Reading the interface between a nanobody and an HPr family protein

The starting design is a 126-residue nanobody that meets its target, an HPr family phosphocarrier protein from Bacillaceae, mainly through CDR2 and CDR3. All structures and binding outcomes here are computational estimates, and none has been measured.

Target: MKVIQSKSFTYKEPINLEKVYQLFNKVKSYQSNLFLCKNGLFTKGKTLVSLVSFFLTLRKGDSFVLILEGIDADQAVEVLADF

Starting nanobody: QVQLQESGGGLVQAGGSLTLSCAVSGLISSTLAVGWFRQAPGKEREFVAAIIWPIGSTYYTDSVKGRFTISRDNAKNTVFLQMNSLKPEDTAVYYCAALITDRFREDDPERGFNYWGQGTQVTVSS

Structure prediction before any mutation:
Amino acid sequence: MKVIQSKSFTYKEPINLEKVYQLFNKVKSYQSNLFLCKNGLFTKGKTLVSLVSFFLTLRKGDSFVLILEGIDADQAVEVLADF
Amino acid sequence: QVQLQESGGGLVQAGGSLTLSCAVSGLISSTLAVGWFRQAPGKEREFVAAIIWPIGSTYYTDSVKGRFTISRDNAKNTVFLQMNSLKPEDTAVYYCAALITDRFREDDPERGFNYWGQGTQVTVSS
């Protein structure tokens, strides 16, 4: 049975690529898919490049949402707690 | 405030089709899901279908899989429920509902839906 977990963020500082890399690797260990959402549009975070590309489009003050969808999304969402 | 208005209910013969519409207004950007629920006379309200607003994923209760399709029109903030191969046991008041929270579960899909429409009657005659 699938679960949706959603967490909202405000972009405050230029992204640390180390943090993006860690996010990708931590999420990869789960069966859930990561989606990155801004302004009613979304992209699936299937590759490191897709994550980096998403964060490079953000400016200070932008709001964005990270969504996890999958059978282990309740567990996977803890990855977002440190982000 | 999120407001929901259902339309499209009516009387239809078994095996027929019907499309329900739900107009969504208000605080739409914080909506995680829009769903359809139904309540037959003397029964508890049950989950029918949901669409996850930011990503378009859809979920259905087992009894309607393959017969019902939930969809949305992004331009009009409208959600649809296409009901095919209708059966007398599909007779119920159908409610549109919105989920304004950070979590949806397929195994407990009715948890947390906190905005509801007035309902529309669907009657399937044998």
């Amino acid at each position: 049975m699938k679960v949706i977990q959603s967490k909202s963020f405000t972009y405050k500082e230029p992204i640390n690529l180390e943090k993006v890399y860690q996010l990708f690797n931590k999420v990869k260990s789960y069966q859930s898919n990561l989606f990155l959402c801004k302004n009613g549009l979304f992209t699936k975070g299937k590759t490191l490049v897709s994550l980096v590309s998403f964060f490079l489009t953000l400016r200070k003050g932008d709001s964005f949402v990270l969504i996890l969808e999958g059978i282990d999304a309740d567990q996977a969402v803890e990855v977002l707690a440190d982000f | 405030q999120v407001q929901l208005q259902e339309s499209g209910g009516g009387l239809v013969q078994a095996g027929g089709s019907l499309t329900l519409s739900c107009a969504v207004s208000g605080l739409i950007s914080s909506t995680l899901a829009v769903g359809w629920f139904r309540q037959a006379p003397g029964k508890e309200r049950e989950f029918v279908a949901a669409i996850i607003w930011p990503i378009g994923s859809t979920y259905y209760t087992d009894s309607v899989k393959g017969r019902f399709t939930i969809s949305r029109d992004n331009a009009k903030n409208t959600v649809f429920l296409q009901m095919n191969s209708l059966k007398p046991e599909d007779t119920a008041v159908y409610y549109c509902a919105a989920l304004i929270t950070d979590r949806f579960r397929e195994d407990d899909p009715e948890r947390g839906f906190n905005y509801w429409g007035q309902g529309t009657q669907v009657t399937v005659s044998s």

Numbering is sequential along each chain, with no antibody scheme, and mutations always refer to the binder. CDR3 runs along the target's first strand, where binder D102, F104 and E106 form backbone hydrogen bonds with target S6, I4 and K2. Binder R103 and R105 both form salt bridges to target D74. In CDR2, P54 and I55 cover a hydrophobic patch made of target F35, C37, F42 and I67, while S57 and Y59 hydrogen-bond to target E69. Each design below is made from, and compared with, the best design so far.

Do R103Y and F104L, both in CDR3, leave binding intact?

Result: No, predicted binding is severely impaired. Originally R103 rests on target Q5 and pairs with D74, and F104 lies against target I4. The variant has no reliable pose, so neither the lost charge nor the lost ring can be singled out. The starting design stays.

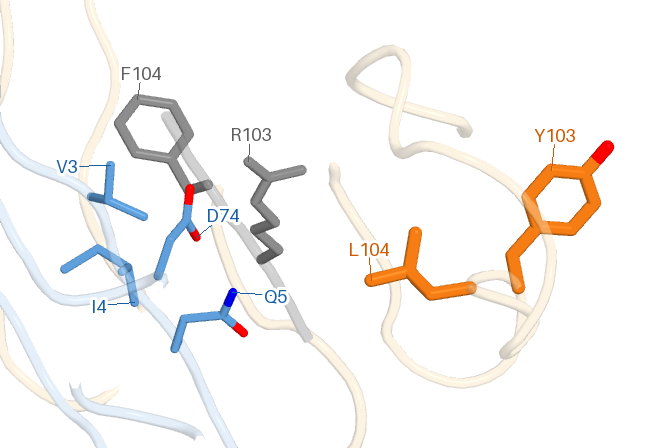
R103Y and F104L overlaid on the earlier pose near target V3, I4, Q5 and D74, with old side chains gray, new ones orange and target residues blue. Here and below, any dashes link polar atoms that lie close in one sampled model; a bond that most other predictions lack is treated as absent in the text.

Statement: F104W and D108E, in CDR3, would impair recognition of the target. True?

Result: Not true; recognition is predicted to improve. W104 keeps the backbone hydrogen bond and packing with target I4, and binder I55 gains contact with target E69. Position 108 makes no steady contact with either side chain. The larger ring may cover I4 better, but its effect is not isolated. Both mutations are carried forward.

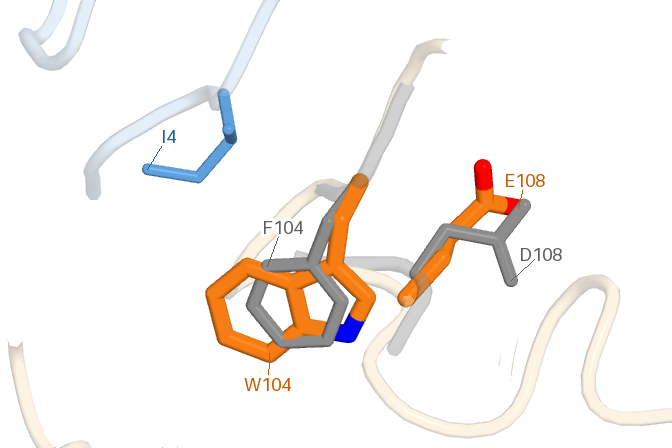
F104W and D108E with target I4.

If P54Y in CDR2 and R103G in CDR3 were adopted, would they be worth keeping for binding purposes?

Result: No, predicted binding declines sharply. P54 now touches just target I67, and tyrosine extends this to C37 and G40. G103, however, only grazes target I4 and Q5, and its salt bridge to D74 is gone. Replacing proline and introducing glycine may loosen both loops, outweighing the added contact.

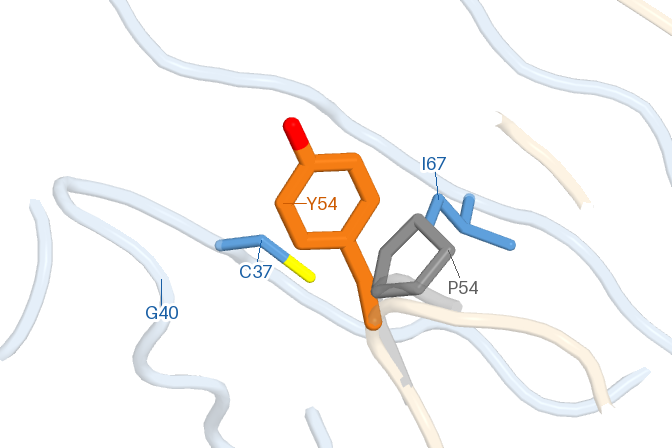
P54Y with target C37, G40 and I67.

Do I52F and Y59F, in CDR2, leave binding intact?

Result: No, modelled binding is far poorer. F52 still touches target I4, and F59 still lies against target K2. But phenylalanine lacks the hydroxyl that bonded to target E69, and binder I55 loses contact with E69 too. That missing bond is a plausible cause, though the bulk at 52 may contribute.

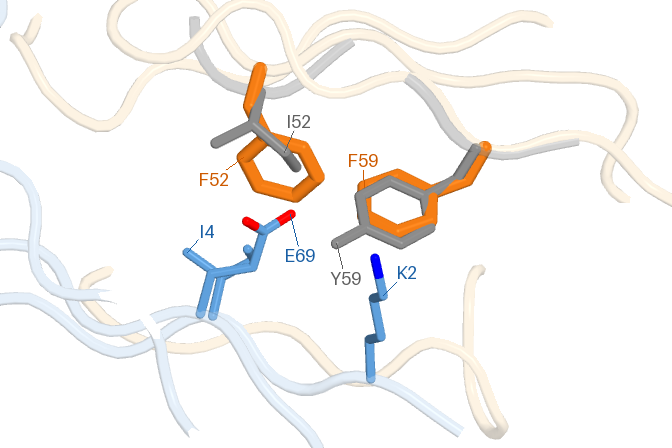
I52F and Y59F with target K2, I4 and E69.

Statement: Y59L in CDR2 and D107G in CDR3 would impair recognition of the target. True?

Result: True, predicted recognition is greatly impaired, and no dependable pose emerges. Leucine cannot reproduce the hydrogen bond from Y59 to target E69, and glycine removes the side chain of a residue that rested on target M1. Either change could matter.

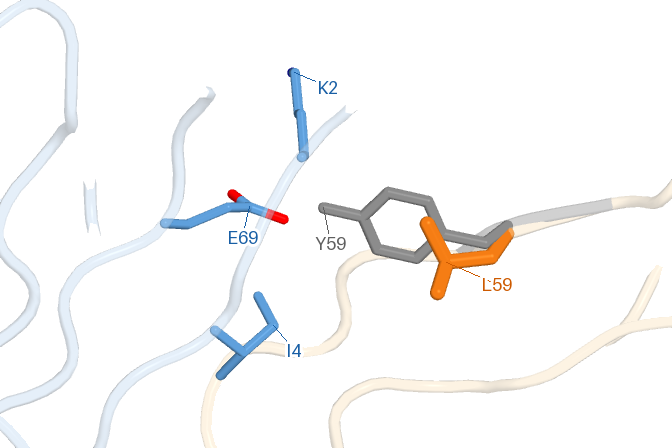
Y59L overlaid on the earlier pose near target K2, I4 and E69.

If Y59F in CDR2 and D102W in CDR3 were adopted, would they be worth keeping?

Result: No, computed binding falls steeply, leaving the pose uncertain. The hydroxyl that reached target E69 is again absent, while a bulky ring replaces the small aspartate beside target S6. Y59F has now accompanied large losses with different partners, which casts suspicion on it.

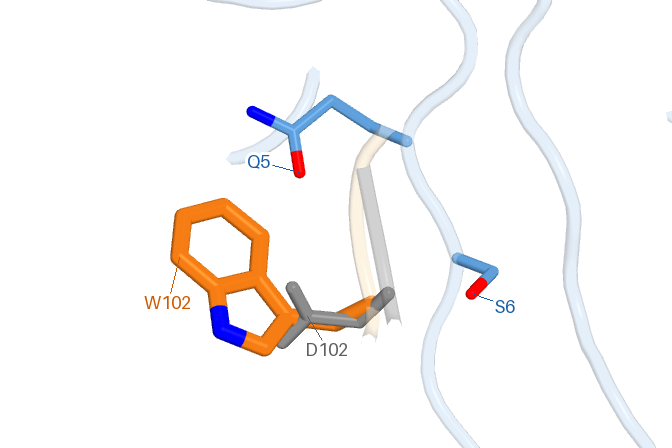
D102W with target Q5 and S6.

Do Y59R and D102Y, at those same positions, leave binding intact?

Result: No, they are predicted to impair it badly. Arginine could in principle pair with target E69, but it would also bring positive charge near target K2, where tyrosine packed. With no settled pose, neither that idea nor the fit of Y102 beside target S6 can be checked.

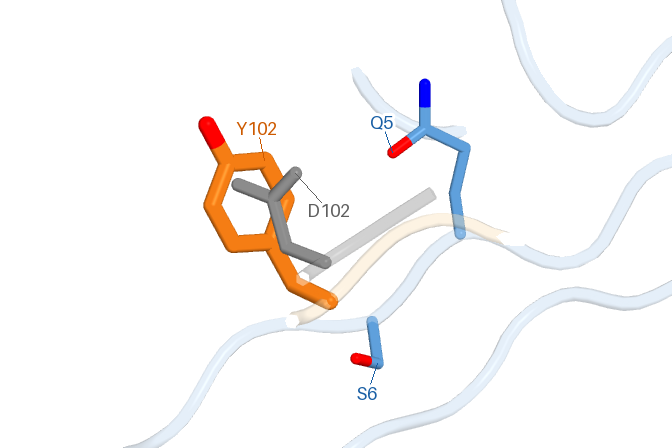
D102Y with target Q5 and S6.

Statement: R105H and D107E, in CDR3, would impair recognition of the target. True?

Result: True, recognition is expected to suffer. H105 keeps the contact with target V3 but loses the salt bridge to D74, as suits a shorter, mostly neutral side chain. E107 still touches target M1. Binder R103 gains contact with target V3, while E106 stops packing against target K2. The lost salt bridge is the likeliest explanation.

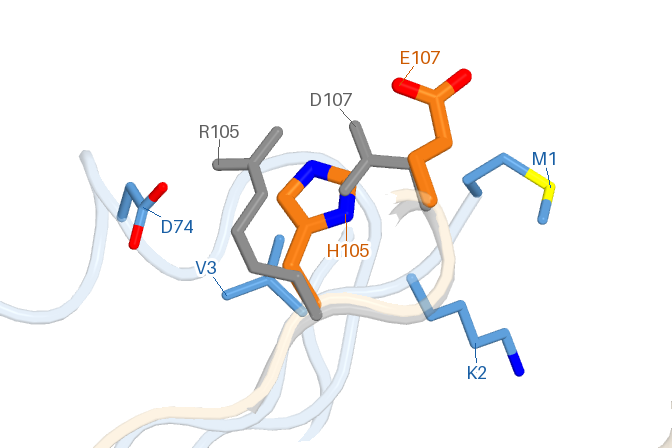
R105H and D107E with target M1, K2, V3 and D74.

If L32F in CDR1 and P54A in CDR2 were adopted, would they be worth keeping?

Result: No, predicted binding declines. F32 reaches target S6 as well as I4, whereas A54 only brushes the patch where proline sat on target I67. Binder Y59 gains contact with target I4, but W104 stops packing there, and R103 loses its salt bridge to target D74. The larger residue at 32 may rearrange an already occupied area around I4.

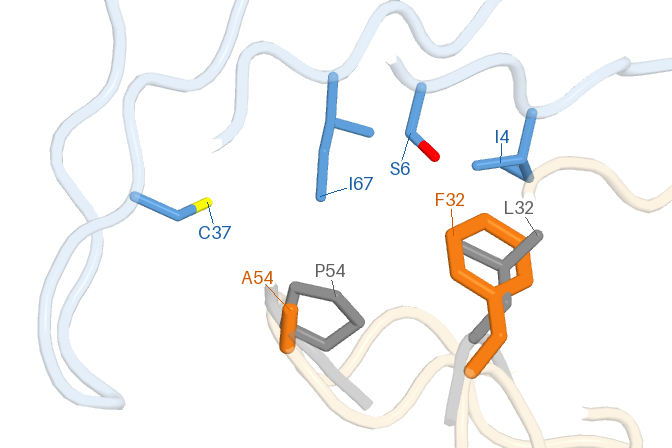
L32F and P54A with target I4, S6, C37 and I67.

Do L32V in CDR1 and I55F in CDR2 leave binding intact?

Result: No, the prediction is much worse and gives no trustworthy pose. Valine shortens a side chain that touched target I4. Phenylalanine enlarges one that fitted among target F35, F42, I67 and E69. Both are hydrophobic, so shape may be the problem.

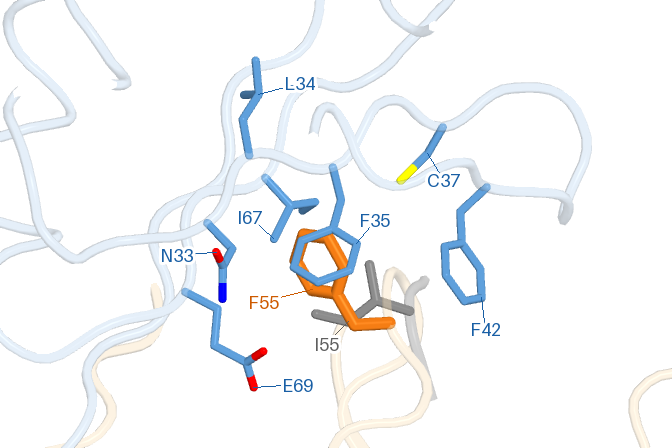
I55F overlaid on the earlier pose near target F35, C37, F42, I67 and E69.

Statement: I52L and I55V, in CDR2, would impair recognition of the target. True?

Result: True, modelled recognition drops heavily, and the binder finds no clear placement. Leucine moves the branch point of a side chain lying on target I4, and valine trims a carbon from the one on the hydrophobic patch. At least one site seems sensitive even to conservative changes.

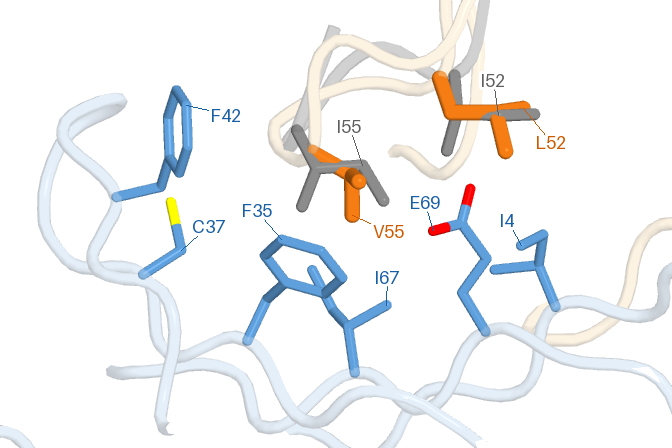
I52L and I55V with target I4, F35, F42 and I67.

If D102F and E106Q, in CDR3, were adopted, would they be worth keeping?

Result: No, computed binding weakens. F102 retains the backbone pairing with target S6, trading packing there for another hydrogen bond. Q106 keeps all the glutamate's contacts with target M1 and K2. The contacts do not explain the decline, though both mutations remove negative charge.

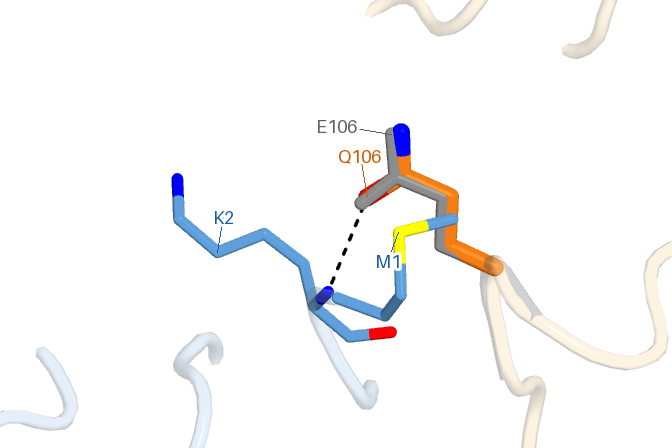
E106Q with target M1 and K2.

Do I100T and R103T, in CDR3, leave binding intact?

Result: Yes, and they are predicted to improve it. T103 gives up the salt bridge to target D74 but keeps packing on Q5 and adds a hydrogen bond to it. Binder D102 exchanges packing on target S6 for another hydrogen bond. Position 100 has no steady contact before or after.

Threonine favors extended backbones and offers a short-range hydroxyl, which may explain why it fares better at 103 than tyrosine or glycine. I100T could also help by influencing the loop. Both mutations are carried forward.

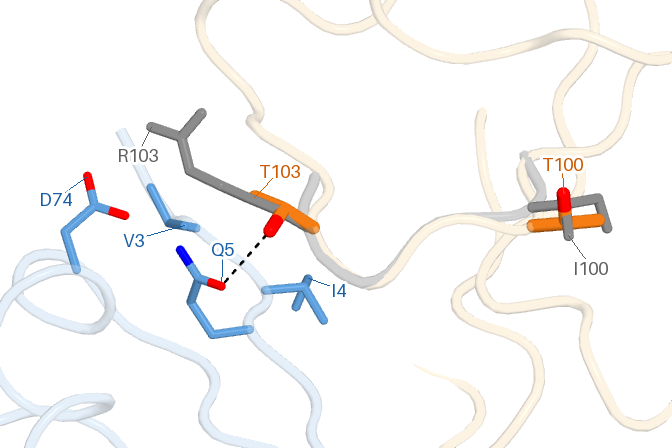
I100T and R103T with target V3, I4, Q5 and D74.

Statement: I52V in CDR2 and D102F in CDR3 would impair recognition of the target. True?

Result: True, a large loss is predicted. V52 still touches target I4. F102 keeps one hydrogen bond to target S6 but loses the backbone-to-backbone pairing. That pairing survived the earlier D102F design, so its loss may depend on the accompanying changes.

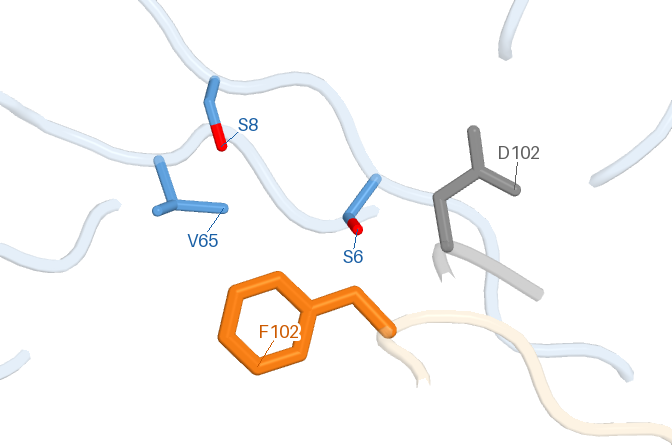
D102F with target S6, S8 and V65.

If Y59G in CDR2 and D107S in CDR3 were adopted, would they be worth keeping?

Result: No, predicted binding deteriorates greatly, with no credible pose. Glycine removes both the ring that lay on target K2 and the hydroxyl that bonded to E69. Serine removes the charge beside target M1. Every replacement of Y59 has accompanied a large loss, suggesting tyrosine matters here.

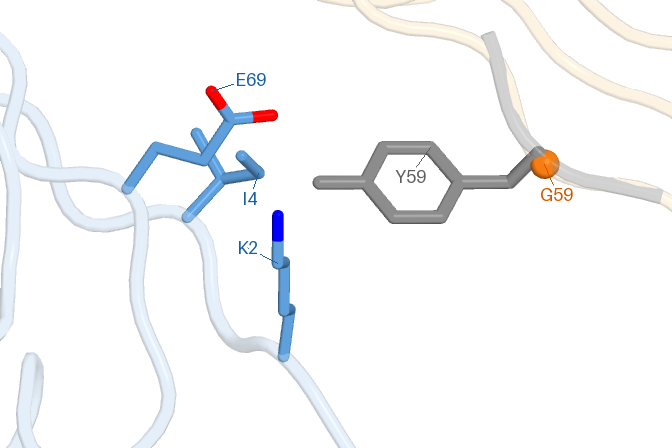
Y59G overlaid on the earlier pose near target K2, I4 and E69.

Do T31V in CDR1 and W104F in CDR3 leave binding intact?

Result: No, binding is expected to be far weaker, and the pose is unresolved. T31 had no steady target contact, while W104 lay on target I4. The loss fits a preference for the larger ring. Yet phenylalanine supported a pose in the starting design, so T31V may share responsibility.

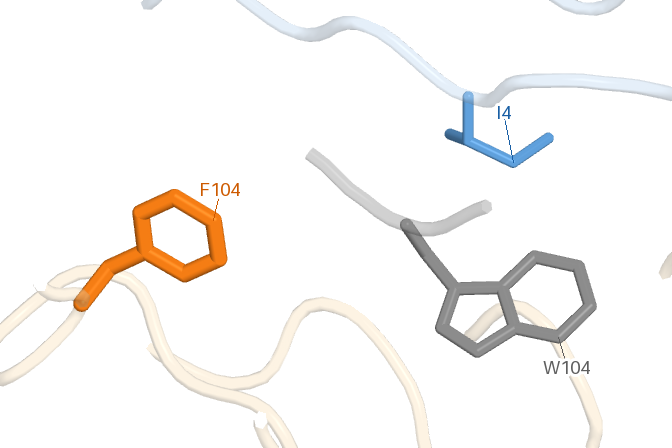
W104F overlaid on the earlier pose near target I4.

Statement: I55V in CDR2 and R105K in CDR3 would impair recognition of the target. True?

Result: True, predicted recognition is much poorer, without a convincing pose. Valine offers less surface to target F35, F42 and I67. Lysine keeps the positive charge but lacks arginine's reach and forked head for engaging target D74. Their separate effects are unknown.

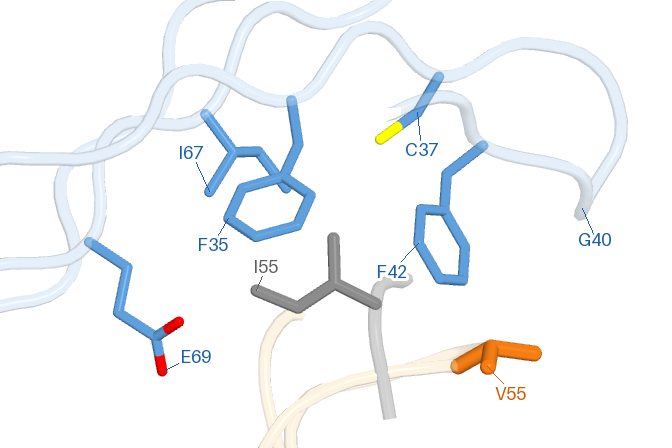
I55V overlaid on the earlier pose near target F35, F42, I67 and E69.

The best design overall carries I100T, R103T, F104W and D108E. Its predicted binding is far better than that of the start, and its interface is modelled with confidence.

Final nanobody: QVQLQESGGGLVQAGGSLTLSCAVSGLISSTLAVGWFRQAPGKEREFVAAIIWPIGSTYYTDSVKGRFTISRDNAKNTVFLQMNSLKPEDTAVYYCAALTTDTWREDEPERGFNYWGQGTQVTVSS

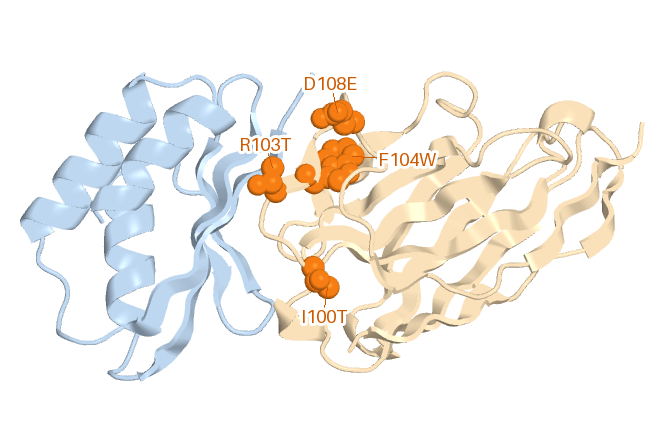
The final complex, with the target pale blue, the binder pale orange and side chains that differ from the start as orange spheres.

The predictions favor a CDR3 that pairs its backbone with target K2, I4 and S6. Along it, they favor small, polar T103 at target Q5, a large aromatic W104 on target I4, and R105 bridging to target D74, with acidic residues retained at 102, 106 and 107. Elsewhere, they favor aliphatic L32 and I52 on target I4, P54 and I55 on the hydrophobic patch, and the hydroxyls of S57 and Y59 at target E69.

Since mutations came in pairs, these preferences are inferences, and S57 was never varied. The predictions argue against replacing Y59 or R105, reshaping the hydrophobic residues at 32, 52, 54 and 55, or placing an aromatic ring at 102.